# Mutating a minibinder against shikimate kinase

The binder covers a patch of bacterial shikimate kinase where nonpolar side chains from a helix and neighboring strands lie among charged residues, beside an exposed strand edge. All structures and binding outcomes here come from prediction, with nothing measured.

Target sequence: MKIILIIGFMGCGKTTYGKKIAERLSCNFVDLDNKIQEYSEMSISSIFEKFGENYFRTIEHKTFIKVLSDIKETTVIAAGGGIITNVANLKHIQNCLTVFLDIPWKYFEDRLPNLRETRPLIKSKTSKEIYELWLARKNYYNKYADLTIKITQNNNYEK

Starting binder, 65 residues: MLEFDEEQGFIVLEVFNVVFEDPDKIEDSIDEAIEYVNEYVKDDPEFGKEILEALKKIAEKFKKQ

Backbone model:
Amino acid sequence: MKIILIIGFMGCGKTTYGKKIAERLSCNFVDLDNKIQEYSEMSISSIFEKFGENYFRTIEHKTFIKVLSDIKETTVIAAGGGIITNVANLKHIQNCLTVFLDIPWKYFEDRLPNLRETRPLIKSKTSKEIYELWLARKNYYNKYADLTIKITQNNNYEK
Amino acid sequence: MLEFDEEQGFIVLEVFNVVFEDPDKIEDSIDEAIEYVNEYVKDDPEFGKEILEALKKIAEKFKKQ
Repeated sequence: MKIILIIGFMGCGKTTYGKKIAERLSCNFVDLDNKIQEYSEMSISSIFEKFGENYFRTIEHKTFIKVLSDIKETTVIAAGGGIITNVANLKHIQNCLTVFLDIPWKYFEDRLPNLRETRPLIKSKTSKEIYELWLARKNYYNKYADLTIKITQNNNYEK
Repeated sequence: MLEFDEEQGFIVLEVFNVVFEDPDKIEDSIDEAIEYVNEYVKDDPEFGKEILEALKKIAEKFKKQ
């Protein structure tokens, strides 16, 4: 059983690219953020606002473990941008083929107003603070990825 | 670090999916990978070397688990 885990910063197209991979490999696809919302019966935005990031990371970890335990066949998982920052996830990530979607900062910079509306982690951050988060997260992605996919063309990857 | 553009990424993942059908037999898959990659990318041998390097690194990861 093979698990392909797609990682990358928020808004880098993990869901879109992950679905394309799953289609090309004729296998299942799971969006972890959608599963978090399904199992919690709350939007991720509401979880952050009501309970904060530490609680969200706990729910994210529990959901990740449940998704992994329920998998019966080869599956592509699109994970949230912070999945690799929680130590509890790392041993499970080691059992996956991990793919980093590396998109230039300019891509995110052009989309910041929309990302702030939908992404609670950065809602109140300045552009400089978001850039620093992007740099810090990129170090994590590079450290844990088995493969890096450079997205350099103008495309419509949104999620 | 092994970096690919979008279409190269699809090819690497397709090769991985074909070559590593059974994770318990990863060492047997290396010979199949060499054969499959050479045919698939014969017009681009540098890309073929990058694919094989990626597959060897991935095989090492799953061996050490």

The binder's N-terminal loop pairs with the backbone of target T148 and K150. Its first helix lies across target I21, L25, L97, V99 and L147, flanked by K2 and R24, and its third helix reaches target Q94, N95 and D146. Each mutant is made from, and compared with, the best design so far, called the template. Mutations always refer to the binder.

## 1. D24N/I34K

D24N/I34K is evaluated for its effect on binding, and the predicted call is neutral. Binder positions 24, in a loop, and 34, in the second helix, make no lasting target contact before or after, which probably explains the tolerance. The template stays.

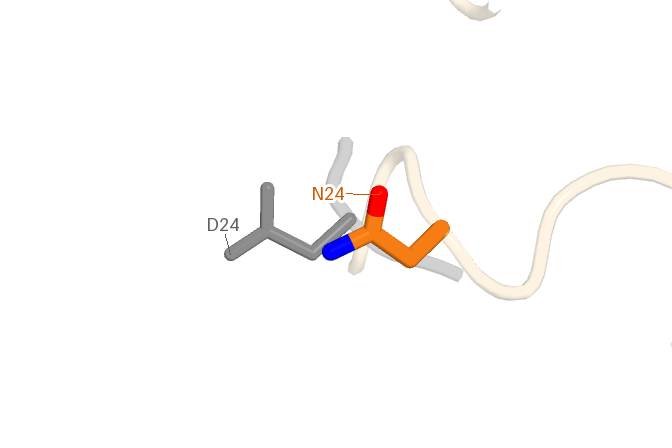
D24N, with no target residue near enough to draw; close-ups show the old side chain in gray, the new one in orange and target residues in blue. Each close-up shows one of several predicted models, with close polar atoms joined by dashes; the text counts only contacts that most of the models share.

## 2. E3I/F4Y/F16M/F62Y

The binder bearing E3I/F4Y/F16M/F62Y is predicted to stick far worse than the template, and cannot be placed reliably. In the template, binder E3 forms a salt bridge with target K150, which isoleucine cannot do, while the phenylalanines rest on target L147, L97 and N95. No single mutation can be blamed.

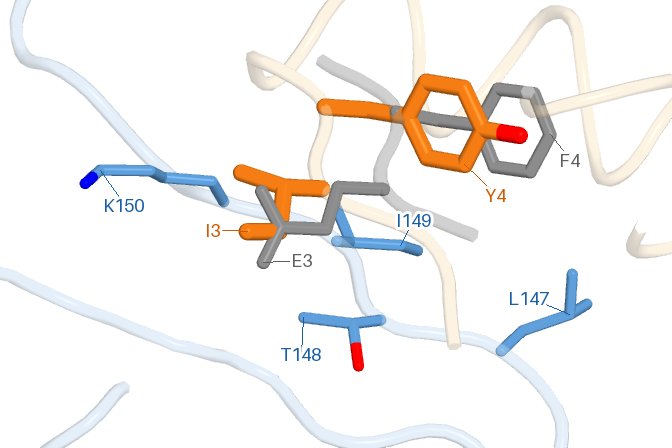
E3I and F4Y with target L147, T148, I149 and K150.

## 3. F10Q/L13I/E14D/F20L

On this prediction, F10Q/L13I/E14D/F20L would make binding much weaker. Binder Q10 loses the ring's packing on target Y17, K20 and I21, and I13 no longer reaches target V99 or L147. Binder L20 loses the hydrogen bond to target K2, although D14 keeps the salt bridge to R24. Reduced nonpolar coverage is a likely cause.

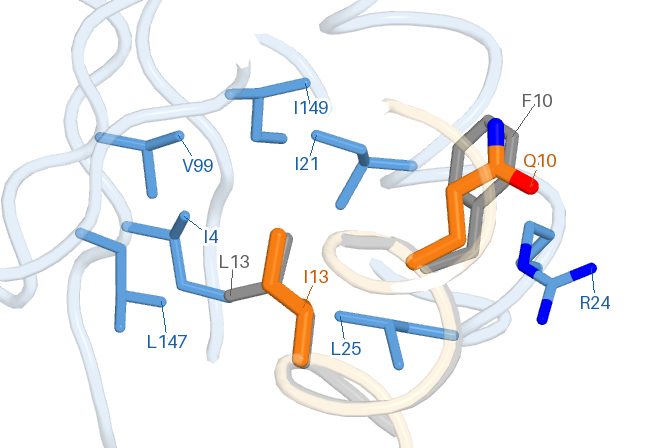
L13I and F10Q with target I21, R24, V99 and L147.

## 4. E3P/F10L/E14R/N17L

With E3P/F10L/E14R/N17L, the modelled interaction is about as strong as before. Salt bridges to target K150 and R24 disappear, and binder R14 puts a positive charge beside R24. Binder L10 still touches target I21, while L17 trades a hydrogen bond to target K2 for packing on I4 and T74, which may compensate. The template stays.

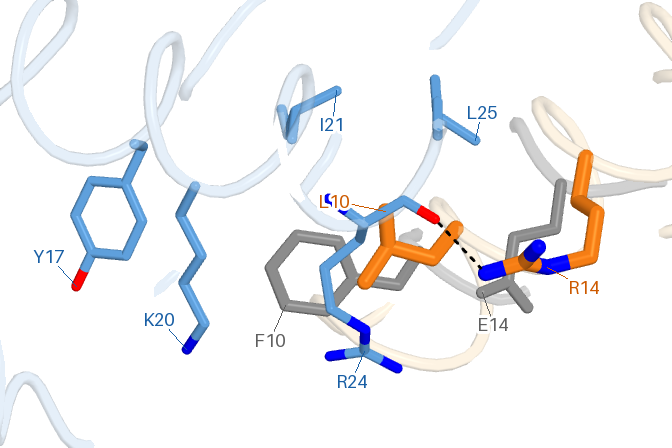
F10L and E14R with target Y17, K20, I21, R24 and L25.

## 5. L2I/F10L

For L2I/F10L, the computed effect on binding is neutral. Binder I2 keeps the backbone hydrogen bond to target T148, and L10 covers target Y17, K20, I21 and R24 as phenylalanine does. An aromatic ring therefore seems unnecessary here. The template is unchanged.

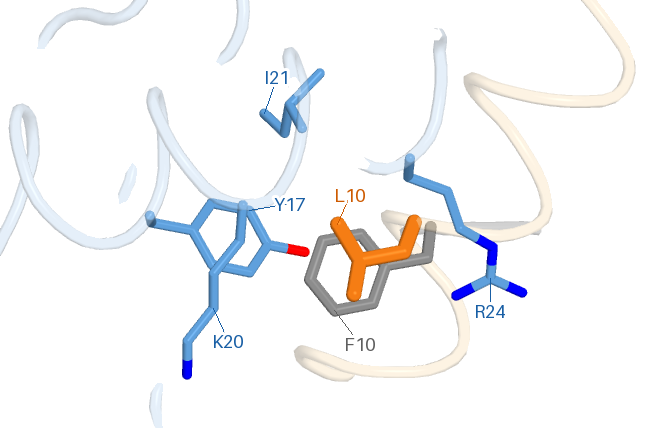
F10L with target Y17, K20, I21 and R24.

## 6. E14R/F16Y

The E14R/F16Y binder is expected to hold the target far less well, and has no dependable bound position. The mutations reverse the charge facing target R24 and add a hydroxyl to the ring lying on target K2 and L97. Mutant 4 tolerates E14R, so charge reversal alone is an incomplete explanation.

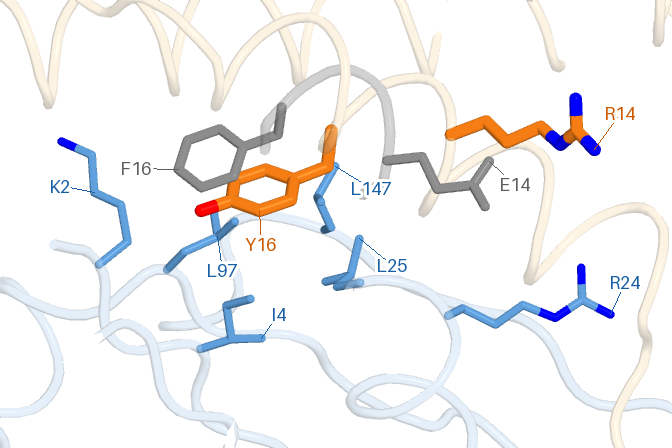
F16Y and E14R with target K2, I4, R24, L25 and L97.

## 7. G9M/F16D/N17Y/K61N

G9M/F16D/N17Y/K61N would, by prediction, weaken binding greatly, leaving the placement uncertain. Bulky side chains replace binder G9, close to target I149, and N17, which hydrogen-bonds to target K2. Aspartate brings charge to nonpolar target L97, and asparagine at 61 cannot form the salt bridge to target D146. Any of these could contribute.

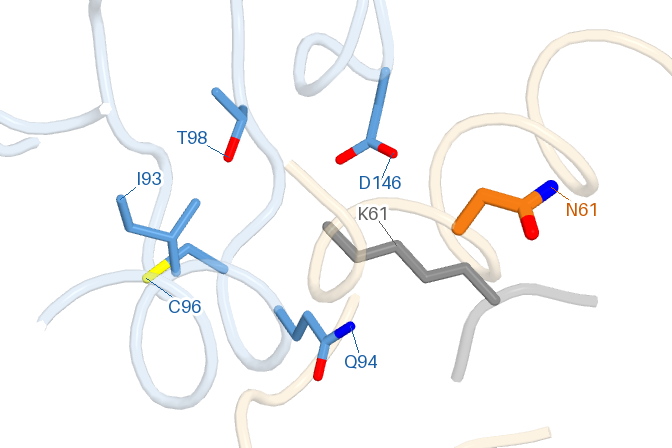
K61N, laid onto the earlier design's pose, with target Q94, C96 and D146.

## 8. E7D/L13F

E7D/L13F leaves the predicted interaction essentially undisturbed. The shorter binder D7 loses the salt bridge to target R24. Binder F13 gives up target V99 but reaches I4, L25 and L97, while neighboring binder V12 and F16 lose packing. Gains and losses may cancel, and the template stays.

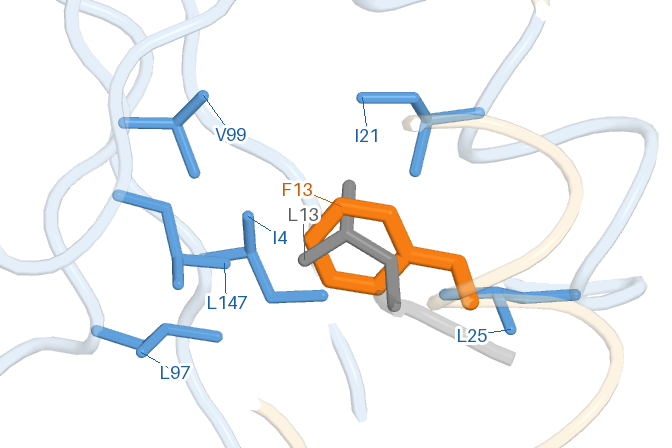
L13F with target I4, I21, L25, L97, V99 and L147.

## 9. E6I/G9A/F10L/K56L

The predicted call on E6I/G9A/F10L/K56L is neutral. Binder I6 loses hydrogen bonds to target Y17 and Y157, but it and A9 now pack on target I149, plausibly an even trade. Binder L10 remains on target I21, and position 56 stays off the interface. None of these is carried forward.

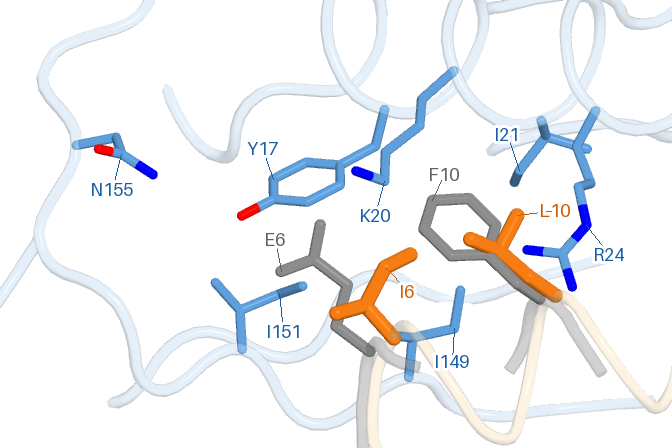
E6I and F10L with target Y17, K20, I21, R24 and I149.

## 10. L2I/D5G/E7K/L13F

The binder carrying L2I/D5G/E7K/L13F is modelled as sticking far worse than the template. Binder I2 and F13 preserve the old contacts, and both are tolerated in earlier mutants. That casts suspicion on binder K7, which replaces an acid near target R24 with a like charge, and G5, which may loosen the loop beside target I149.

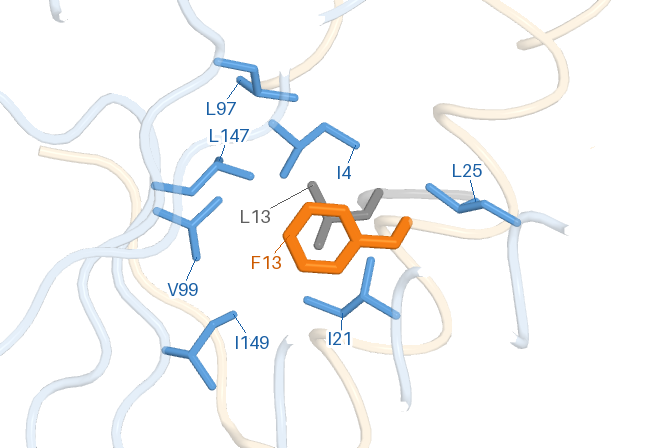
L13F with target I21, V99 and L147.

## 11. L2F/D5E/A54S/K61I

On this prediction, L2F/D5E/A54S/K61I would make binding much weaker, with no trustworthy placement. Binder positions 5 and 54 only graze the target in the template, and L2 binds through its backbone. Isoleucine at 61 can neither pair with target D146 nor reproduce lysine's hydrogen bond to the C96 backbone, making it a plausible but unisolated cause.

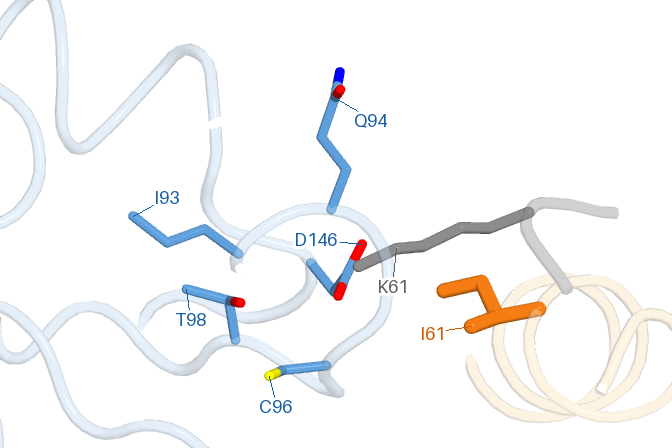
K61I with target Q94, C96 and D146.

## 12. V12A/E14R

Due to V12A/E14R, the modelled interaction is undermined. The small binder A12 no longer reaches target L147. Binder R14 exchanges the salt bridge to target R24 for a hydrogen bond to its backbone and packing on L25. Since mutant 4 absorbs E14R, the lost valine packing may matter.

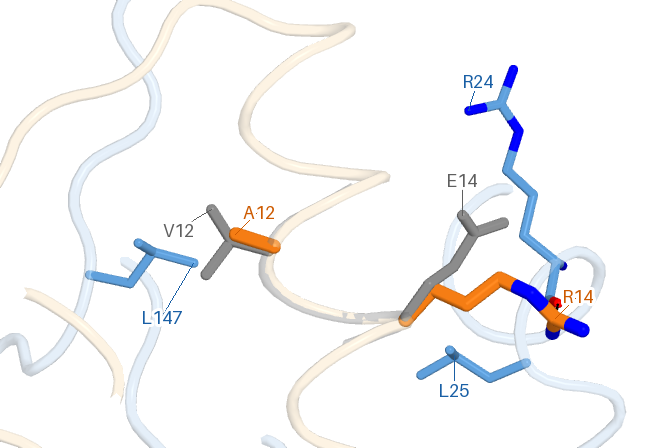
E14R and V12A with target R24, L25 and L147.

## 13. F10K/I11Y/L13F/N17A

F10K/I11Y/L13F/N17A is assessed as unfavorable for predicted binding. Binder K10 loses the ring's packing and sets a positive charge near target R24. Binder F13 retains only target I21, A17 loses the hydrogen bond to target K2, and Y11 makes no lasting contact. The first helix appears to lose both fit and charge complementarity.

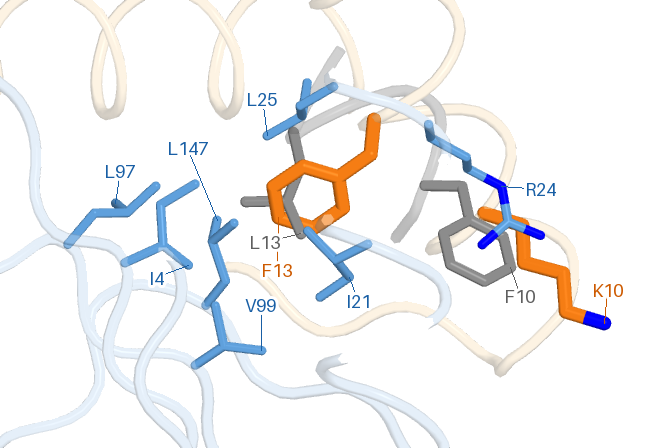
L13F and F10K with target I21, R24, V99 and L147.

## 14. E14Q/F16Q/E21D/F62Y

The E14Q/F16Q/E21D/F62Y binder is predicted to stick far worse, and its position is unresolved. The glutamines remove the charge facing target R24 and the ring covering target L97. Binder E21 is peripheral in the template, while F62 rests on target N95. Mutant 2 also combines F62Y with loss of the ring at 16, so these effects cannot be separated.

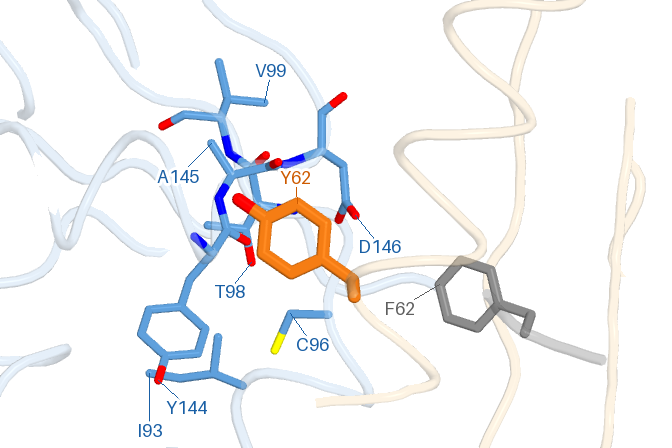
F62Y, laid onto the earlier design's pose, with target I93, C96 and D146.

## 15. D5T/F16Y

D5T/F16Y would make binding stronger on this prediction, and it becomes the template. Binder Y16 keeps target K2 and L97 and adds I4; a ring with a polar tip plausibly suits this partly charged site. Binder T5, like the aspartate, only brushes target I149 and K150. F16Y also appears in the much weaker mutant 6, so any benefit seems to depend on context.

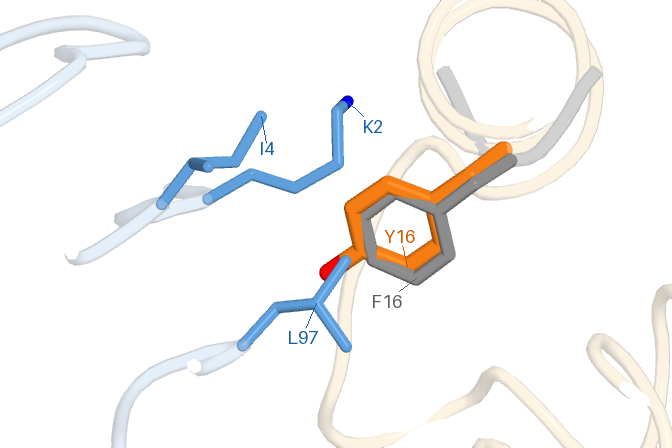
F16Y with target K2, I4 and L97.

## 16. T5D/E6I/G9A/E14L

With T5D/E6I/G9A/E14L, the computed interaction weakens. Binder I6 and A9 again pack on target I149, as in neutral mutant 9. However, L14 trades the salt bridge to target R24 for contact with L25, and binder F10 slips off target K20 and I21. These changes, or restoring binder D5, may account for the decline.

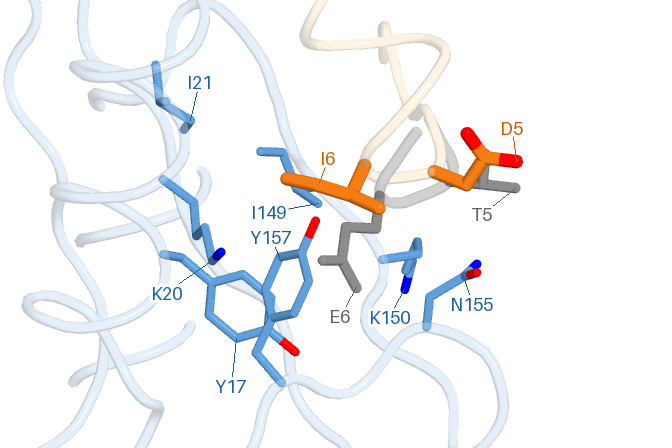
E6I and T5D with target Y17, I149 and K150.

## 17. M1Q/L2I/E3V/F10L

The predicted call on M1Q/L2I/E3V/F10L is favorable, and it becomes the template. Binder L10 keeps target K20 and I21 and adds packing and a backbone hydrogen bond with Y17. Binder V3, whose branched side chain suits an extended backbone, stays on target T148 and K150, while Q1 and I2 contribute little contact. L2I/F10L is neutral on the earlier template, so leucine cannot take sole credit.

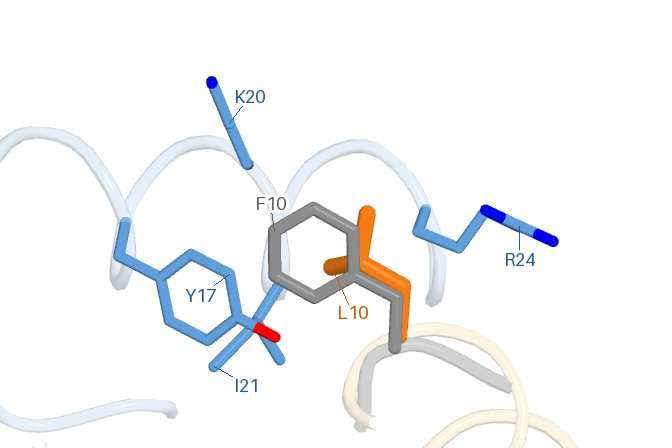
F10L with target Y17, K20, I21 and R24.

## 18. N17L/E21V

The binder bearing N17L/E21V is expected to stick worse than the template. Binder L17 gains packing on target I4 and T74 but loses the hydrogen bonds to K2, and V21 loses a glancing contact with that lysine. A polar setting may suit target K2, although mutant 4 tolerates N17L.

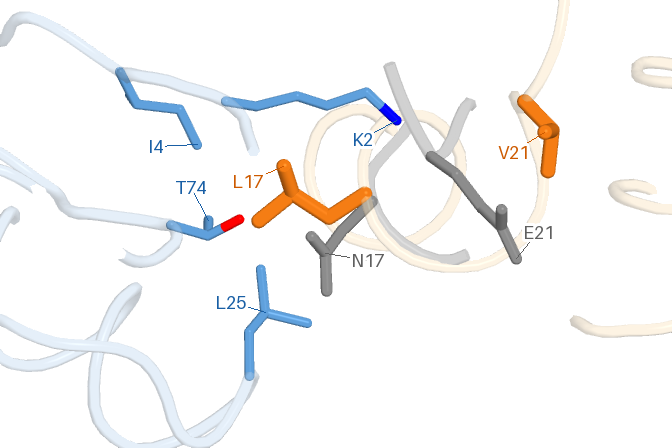
N17L and E21V with target K2, I4, L25 and T74.

## What the target wants

The best design is mutant 17, which carries M1Q/L2I/E3V/D5T/F10L/F16Y. It is predicted to bind better than the start, with a confidently modelled interface.

Final binder: QIVFTEEQGLIVLEVYNVVFEDPDKIEDSIDEAIEYVNEYVKDDPEFGKEILEALKKIAEKFKKQ

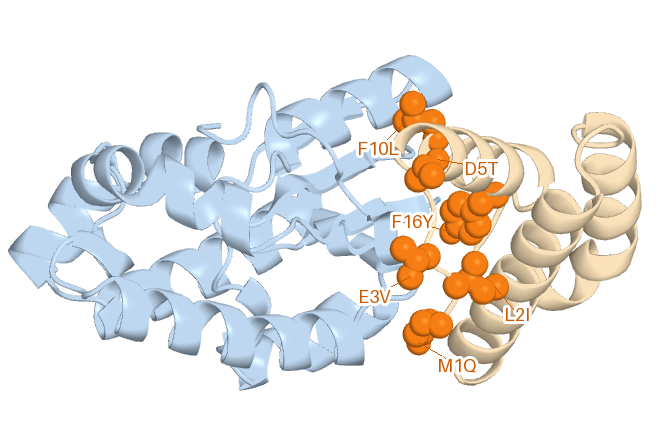
The final complex, with the target pale blue, the binder pale orange and side chains that differ from the start as orange spheres.

The predictions favor a nonpolar face on the binder's first helix: leucine or phenylalanine at 10 against target I21, valine at 12 against L147, and leucine at 13 against I21, V99 and L147. At 16 they favor an aromatic ring over target L97, with tyrosine in the best design.

Around that face, the favored binder pairs E7 and E14 with target R24, N17 with target K2, and K61 with target D146, although the first three can be replaced in some combinations. Binder F4 holds the backbone pairing with target T148 and K150, V3 packs on those residues without a salt bridge, and I58 and F62 cover target L97 and N95.

The predictions disfavor mutants with a polar residue at binder position 10, alanine at 12, lysine at 7, no ring at 16, a replaced K61, or tyrosine at 62. Each was tested only alongside other mutations, so these cautions are inferences.